# Interface substitutions in a minibinder against an RNA 2',3'-cyclic phosphodiesterase

A phenylalanine on one strand of the target, the RNA 2',3'-cyclic phosphodiesterase from Paenibacillus, met both the first and third helices of a 63-residue starting minibinder. Histidines, threonines and arginines lined much of the remaining site. All structures, gains, losses and neutral effects reported here were computed, not measured.

Target sequence: MTRPRLFLALPLDQEQRSWLRRLREELQPALPFQKWVHTDDLHITLKFLGETETVAVSAISSLMRGLAAASSPLALSLQRFGTFGKPSAPSILWIGVGGDMDALRHLHAQSEKAMESAGFAPDNRSYSPHLTVARNYAGAAAFSKAGLASAEQMLAAHSTGMHWTVEQIILYRSHLGRTPMYEAVDRFPLG

Starting binder sequence: SREKLESYYRMLKRYLESGMKPSSSSSSSSEEEEFYEYFNPDELSPNDISNLLDDMLDILLQQ

Here is the predicted structure of the unmutated complex.
């Protein structure tokens, strides 16, 4: 019996994905990360569920459909680049999220509560919404914040195209060894 | 080294599953300090951790 690995996430629109593809192509030579996230896999995680019994999927979908129907669409934006992990060799390169942040944090808290009622332990860590774009810095030279300054200028120059309205929550399944890696198992319209 | 990568994999996987830091009081405290410095796992989301584990596992299985 297969135990799908699942998470709940917010999608980007096609305009953001297309621009981020072009940005990635420009940044890859200067920022040598081992893995750059495929355009179709870009997302903002809402709640990681992990390896999940298949019988639980219908309960997850039922709870999230109800929650999403009671929630309004979110106006979000992409903002500054950042990194997680060791500053000289970051594990994660990400872009920050702005816009309706109080509403986003509320949606996250409600998702945690809904998923707790379905048997998924709540995450104790602070929710830091972000868009992961690359993993595992692999440059011979130490990672430099100067490289981020150039990326920040490119992002700022496209600022009007970095806003969108999130109108659904997606339940994703991860497929190891596949590119793109994520399959949308279900979709839950907001409002 | 392979042994260090396996140790980091186990520590990061344990962190994902429990949300708890590896113990710093045991006989591996210097390796645990390197792990924390390298990943700083309190910053990482669970989905980021899951993907990093996949990357590490891919390397380990190439043997």
């Amino acid at each position: 019996m297969t135990r799908p690995r699942l998470f709940l996430a917010l999608p980007l629109d096609q305009e953001q994905r297309s621009w981020l593809r072009r940005l990635r192509e420009e940044l890859q030579p200067a920022l040598p990360f081992q893995k750059w996230v495929h355009t179709d896999d870009l997302h903002i995680t809402l709640k990681f569920l992990g390896e999940t019994e298949t019988v639980a999927v219908s309960a997850i979908s039922s709870l999230m459909r109800g929650l999403a129907a009671a929630s309004s669409p979110l106006a979000l934006s992409l903002q500054r680049f950042g990194t997680f992990g060791k500053p000289s060799a970051p594990s994660i390169l990400w872009i920050g999220v702005g816009g309706d942040m109080d509403a986003l944090r509320h949606l996250h808290a409600q998702s945690e509560k809904a998923m707790e009622s379905a048997g998924f332990a709540p995450d104790n860590r602070s929710y830091s919404p972000h868009l992961t774009v690359a993993r595992n810095y692999a440059g011979a030279a130490a990672f430099s914040k100067a490289g981020l300054a150039s990326a920040e200028q490119m992002l700022a120059a496209h600022s009007t195209g970095m806003h969108w309205t999130v109108e659904q929550i997606i339940l994703y399944r991860s497929h190891l060894g596949r590119t793109p890696m994520y399959e949308a198992v279900d979709r839950f319209p907001l409002g | 080294s392979r042994e260090k990568l396996e140790s980091y994999y186990r520590m990061l996987k344990r962190y994902l599953e429990s949300g708890m830091k590896p113990s710093s009081s045991s006989s591996s405290s210097s390796e645990e300090e390197e792990f924390y410095e390298y990943f700083n796992p309190d910053e990482l989301s669970p989905n980021d951790i899951s993907n990093l584990l996949d990357d590490m596992l891919d390397i380990l299985l190439q043997q």

Each mutant was made from and compared with the current lead, initially the starting design. All substitutions were in the binder.

## The start of helix 3

The first mutant combined Y38A and D48S. Y38, in helix 2, had shared a backbone hydrogen bond with target K86, while D48, in helix 3, had rested against target I92 and hydrogen-bonded to H130 and T132. The pair was expected to weaken binding greatly. No reliable bound structure emerged. Serine may have been too short to replace the aspartate's bonds, although Y38A could also have contributed.

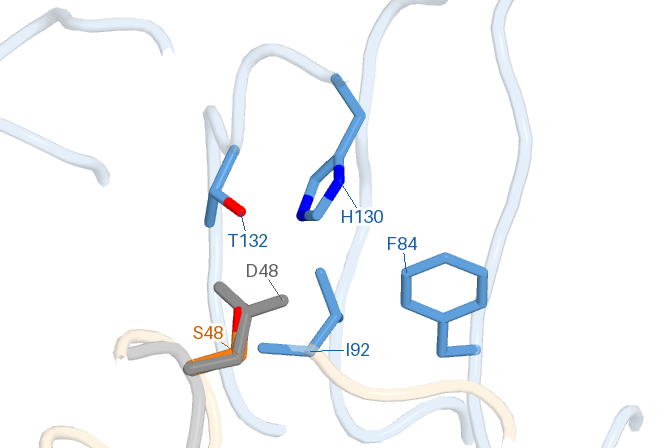
D48S is shown near target F84, I92, H130 and T132, with the mutant laid onto the earlier pose, the old side chain gray, the new one orange and target residues blue. These views use one predicted model apiece and draw its polar contacts as dashes; a bond that most other predictions lack is treated as absent in the text.

P46Q and D48L replaced the same aspartate along with a proline that lay against target F48 and R125. The computed binding call was a large loss. The binder again could not be placed with confidence. Leucine's side chain cannot form hydrogen bonds, a plausible cause that could not be separated from removal of the proline.

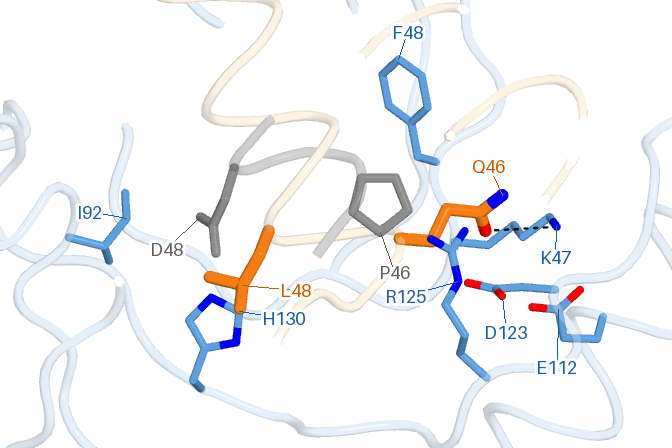
P46Q and D48L are shown with target F48, I92, R125 and H130.

## The binder loop and the middle of helix 3

F39T altered a loop residue that only grazed target G85 and S91. Relative to the current lead, the predicted outcome was a loss. Threonine made equally marginal contact, but neighboring Y38 lost its backbone bond to target K86, suggesting that the phenylalanine had helped shape this segment.

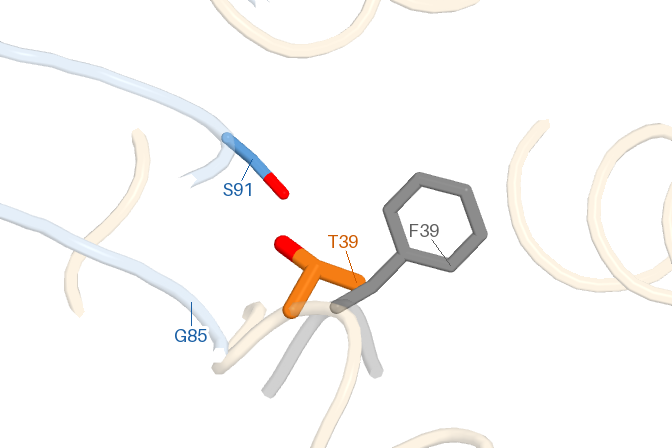
F39T is shown beside target G85 and S91.

D54E lengthened a helix 3 residue that formed a salt bridge with target R5 and touched L176 and M181. In the model, this mutant looked like a wash, and it was not retained. Glutamate kept the salt bridge and the L176 contact but not M181, so the extra length apparently offered nothing.

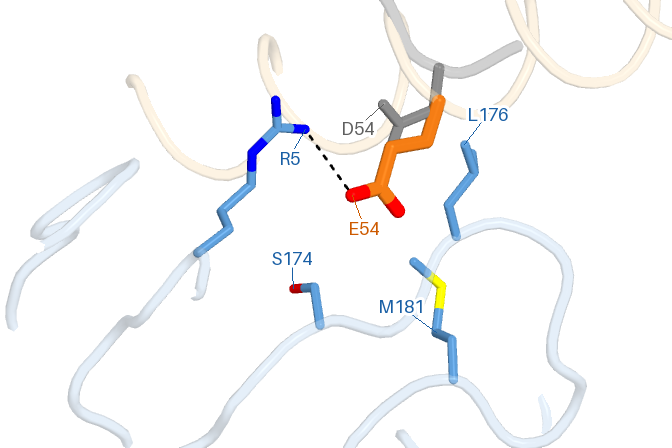
D54E is shown with target R5, S174, L176 and M181.

D54Y exchanged that salt-bridging aspartate for an aromatic residue. The substitution was expected to improve binding, and the mutant became the current lead. Tyrosine lay against target R5, S174, L176 and M181, and this broad packing probably outweighed the lost charge pair. Elsewhere, binder Y15 gained a hydrogen bond to target R125, and the backbone bond to target K86 passed from Y38 to E37.

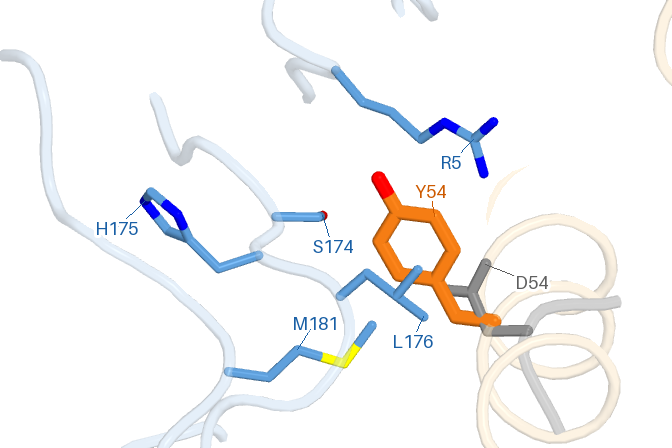
D54Y is shown with target R5, S174, H175, L176 and M181.

Y54E and L61F removed the tyrosine from that patch and replaced a helix 3 leucine that only brushed target L176. The modelled binding call was a loss. E54 restored the R5 salt bridge and kept L176 but gave up S174 and M181, while F61 found no lasting contact. This was consistent with a preference for the ring at position 54, though L61F was not tested alone.

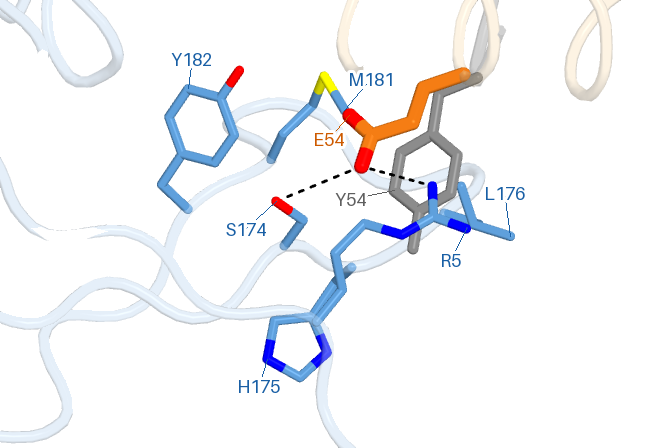
Y54E is shown with target R5, S174, L176, M181 and Y182.

## The target's strands and its K86 loop

D48P replaced the aspartate that contacted target I92, H130 and T132. Against the current lead, the predicted outcome was a large loss. As with the serine and leucine mutants, no dependable complex was obtained. All three lacked the carboxylate, pointing to its hydrogen bonds as an anchor, although proline may also have distorted the helix.

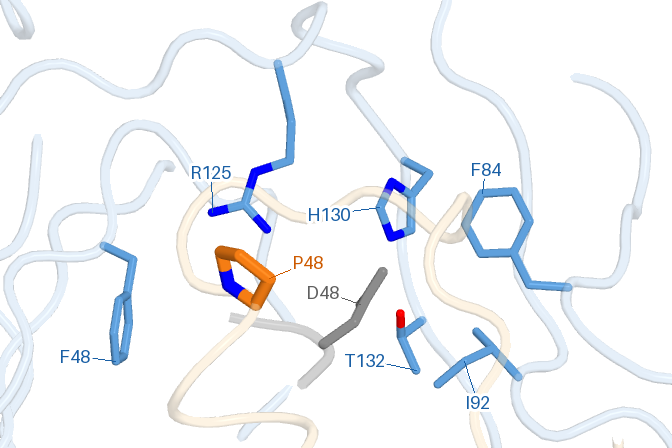
D48P is shown near target I92, H130 and T132, with the mutant laid onto the earlier pose.

E37Q was paired with I59Y. E37, in helix 2, had held target K86 through both a backbone hydrogen bond and a salt bridge, whereas I59, in helix 3, had scarcely reached target Q34. The mutant looked like a long step backward in the prediction. Q37 kept only the backbone bond, and Y59 made no persistent contact. The missing charge may have mattered, but the bulky tyrosine could not be excluded as a cause.

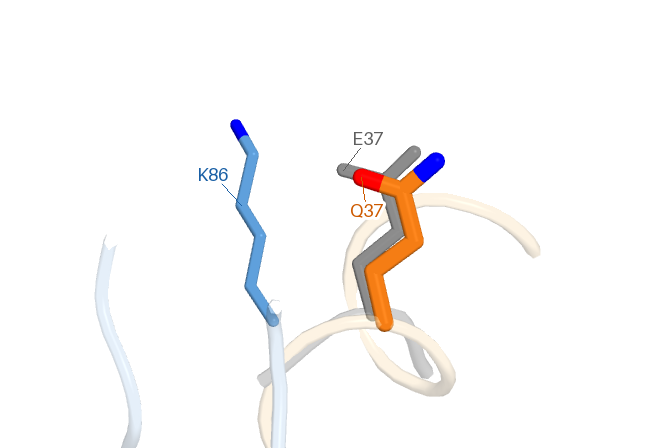
E37Q is shown beside target K86.

E43M and Y54R changed a loop glutamate that touched target F84 and bonded to the G85 backbone, together with the tyrosine beside target R5 and L176. The combination was expected to weaken binding. M43 kept F84 but lost the hydrogen bond, and R54 kept L176 and M181 but brought a positive charge close to R5. Either the lost bond or the repulsion could have been responsible.

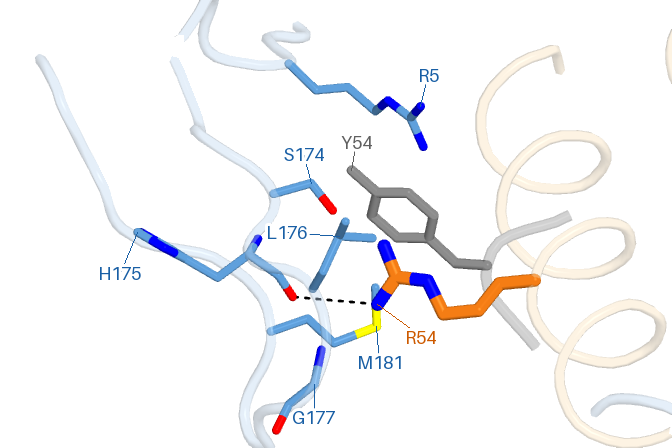
Y54R is shown with target R5, S174, L176, G177 and M181.

## Around target F48, R125 and R135

P46K and N47H altered adjacent residues of helix 3. P46 had touched target F48 and R125, and N47 had lain against target F7, T45 and F48 while hydrogen-bonding to H43 and T45. The computed binding call was a gain, and both substitutions joined Y54 in the current lead. K46 stayed on F48, while H47 preserved the asparagine's contacts and added packing against H43. Binder P41 also gained a backbone hydrogen bond to target R125. The histidine ring may have filled the site better, but neither substitution could be credited alone.

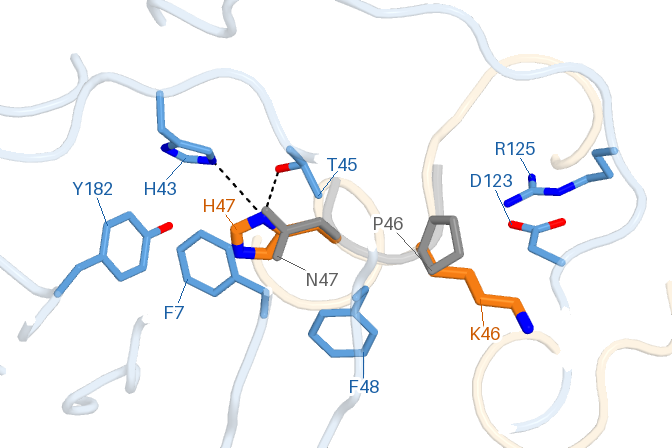
P46K and N47H are shown with target F7, H43, T45, F48, D123 and R125.

P41D replaced the loop proline whose backbone now bonded to target R125. Compared with the current lead, the modelled outcome was a large loss. D41 instead touched target F84 and bonded to the G85 backbone, while binder E43 lost its own bond there. The rigid proline had probably held the loop in a more favorable shape.

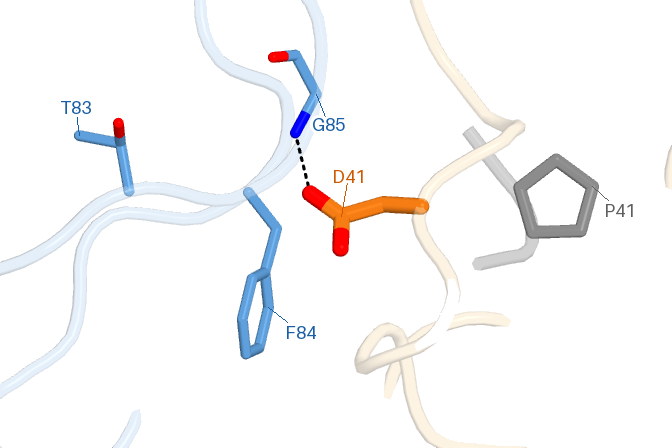
P41D is shown near target T83, F84 and G85, with the old binder laid onto the new pose.

N51M changed a helix 3 asparagine that leaned on target R135 and hydrogen-bonded to Y182. In the model, the mutant looked like an improvement, and it became the current lead. Methionine kept R135 and reached M181. The added nonpolar packing apparently outweighed the loss of the Y182 bond and of the bonds from binder H47 and S50 to target T45 and R5, respectively.

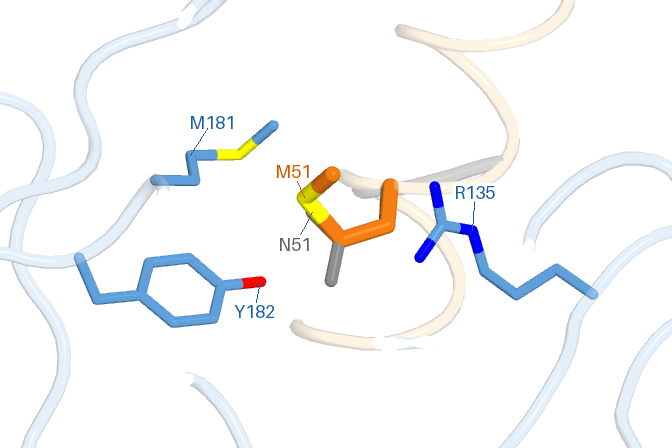
N51M is shown with target R135, M181 and Y182.

## The binder loop and the end of helix 3

N40M and I59E changed a loop residue with no stable target contact and the isoleucine that skimmed target Q34. The pair was expected to leave binding about as it was, and was not carried forward. M40 settled against target G85, and E59 remained marginal. Hydrogen bonds were both gained and lost elsewhere, perhaps offsetting one another.

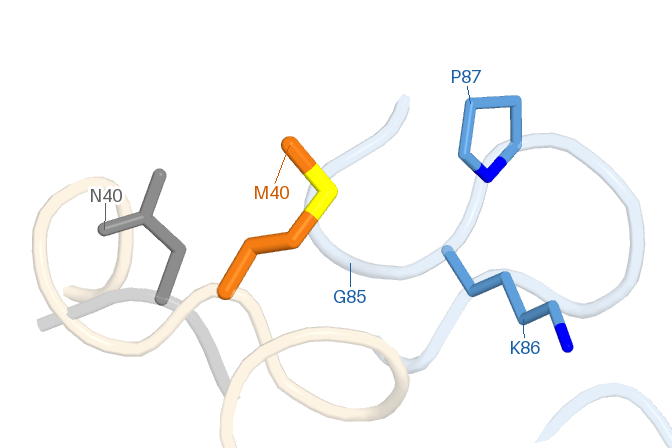
N40M is shown with target G85, K86 and P87.

I59E alone then replaced the same isoleucine near target Q34. The predicted binding call was essentially no change, and the current lead stood. Glutamate made no consistent contact, suggesting that position 59 contributed little directly to the interface.

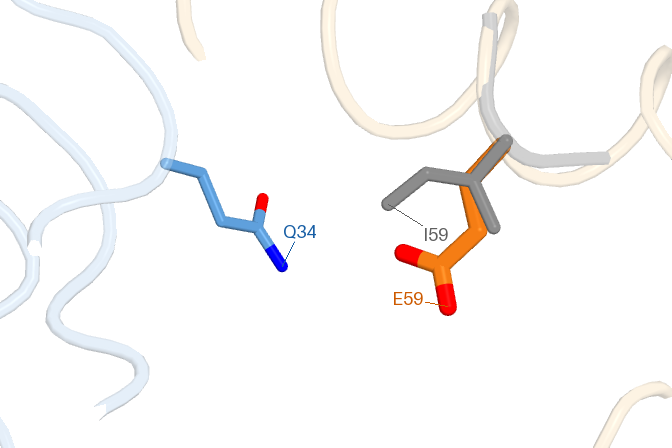
I59E is shown near target Q34.

L44V shortened a loop residue that rested on target F84 and made a backbone hydrogen bond to R125. With the current lead as the reference, the computed outcome was a large loss. Valine kept both interactions, so its own contacts did not explain the result. Binder E37, Y38 and E43 lost their respective hydrogen bonds to target K86, S91 and G85, which suggested that the β-branched side chain had shifted the loop.

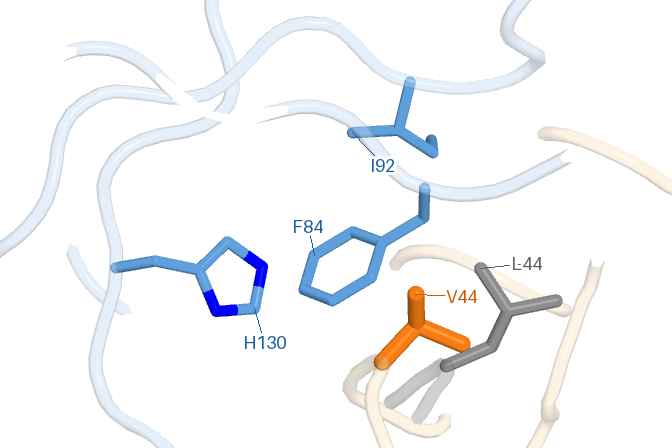
L44V is shown with target F84, I92 and H130.

## The whole interface

The best design carried P46K, N47H, N51M and D54Y. It was predicted to bind far better than the starting design, and its interface was modelled with confidence.

Final binder sequence: SREKLESYYRMLKRYLESGMKPSSSSSSSSEEEEFYEYFNPDELSKHDISMLLYDMLDILLQQ

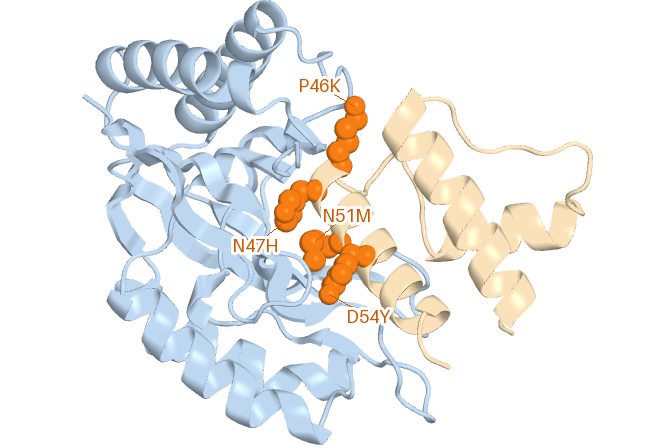
The final complex is shown with the target pale blue, the binder pale orange and the side chains that differ from the start as orange spheres.

The predictions favored a binder whose helix 3 presented an aspartate at position 48 to target H130 and T132. Around it, they preferred larger packing side chains: methionine at 51 against target R135 and M181, tyrosine at 54 against L176 (finally also bonded to the G177 backbone), and lysine and histidine as a pair at 46 and 47 against F48. Binder L52 and D55 supplied packing and a salt bridge at target R135, though neither was varied.

In helix 2 and the loop, the predictions favored keeping F39, P41 and L44 and, on the weaker evidence of double mutants, the glutamates at 37 and 43. Positions 40 and 59 tolerated methionine and glutamate without benefit. The changes to avoid, by these estimates, were removing the carboxylate at 48, reshaping the loop that faced target F84 and G85, and probably placing a positive charge beside target R5.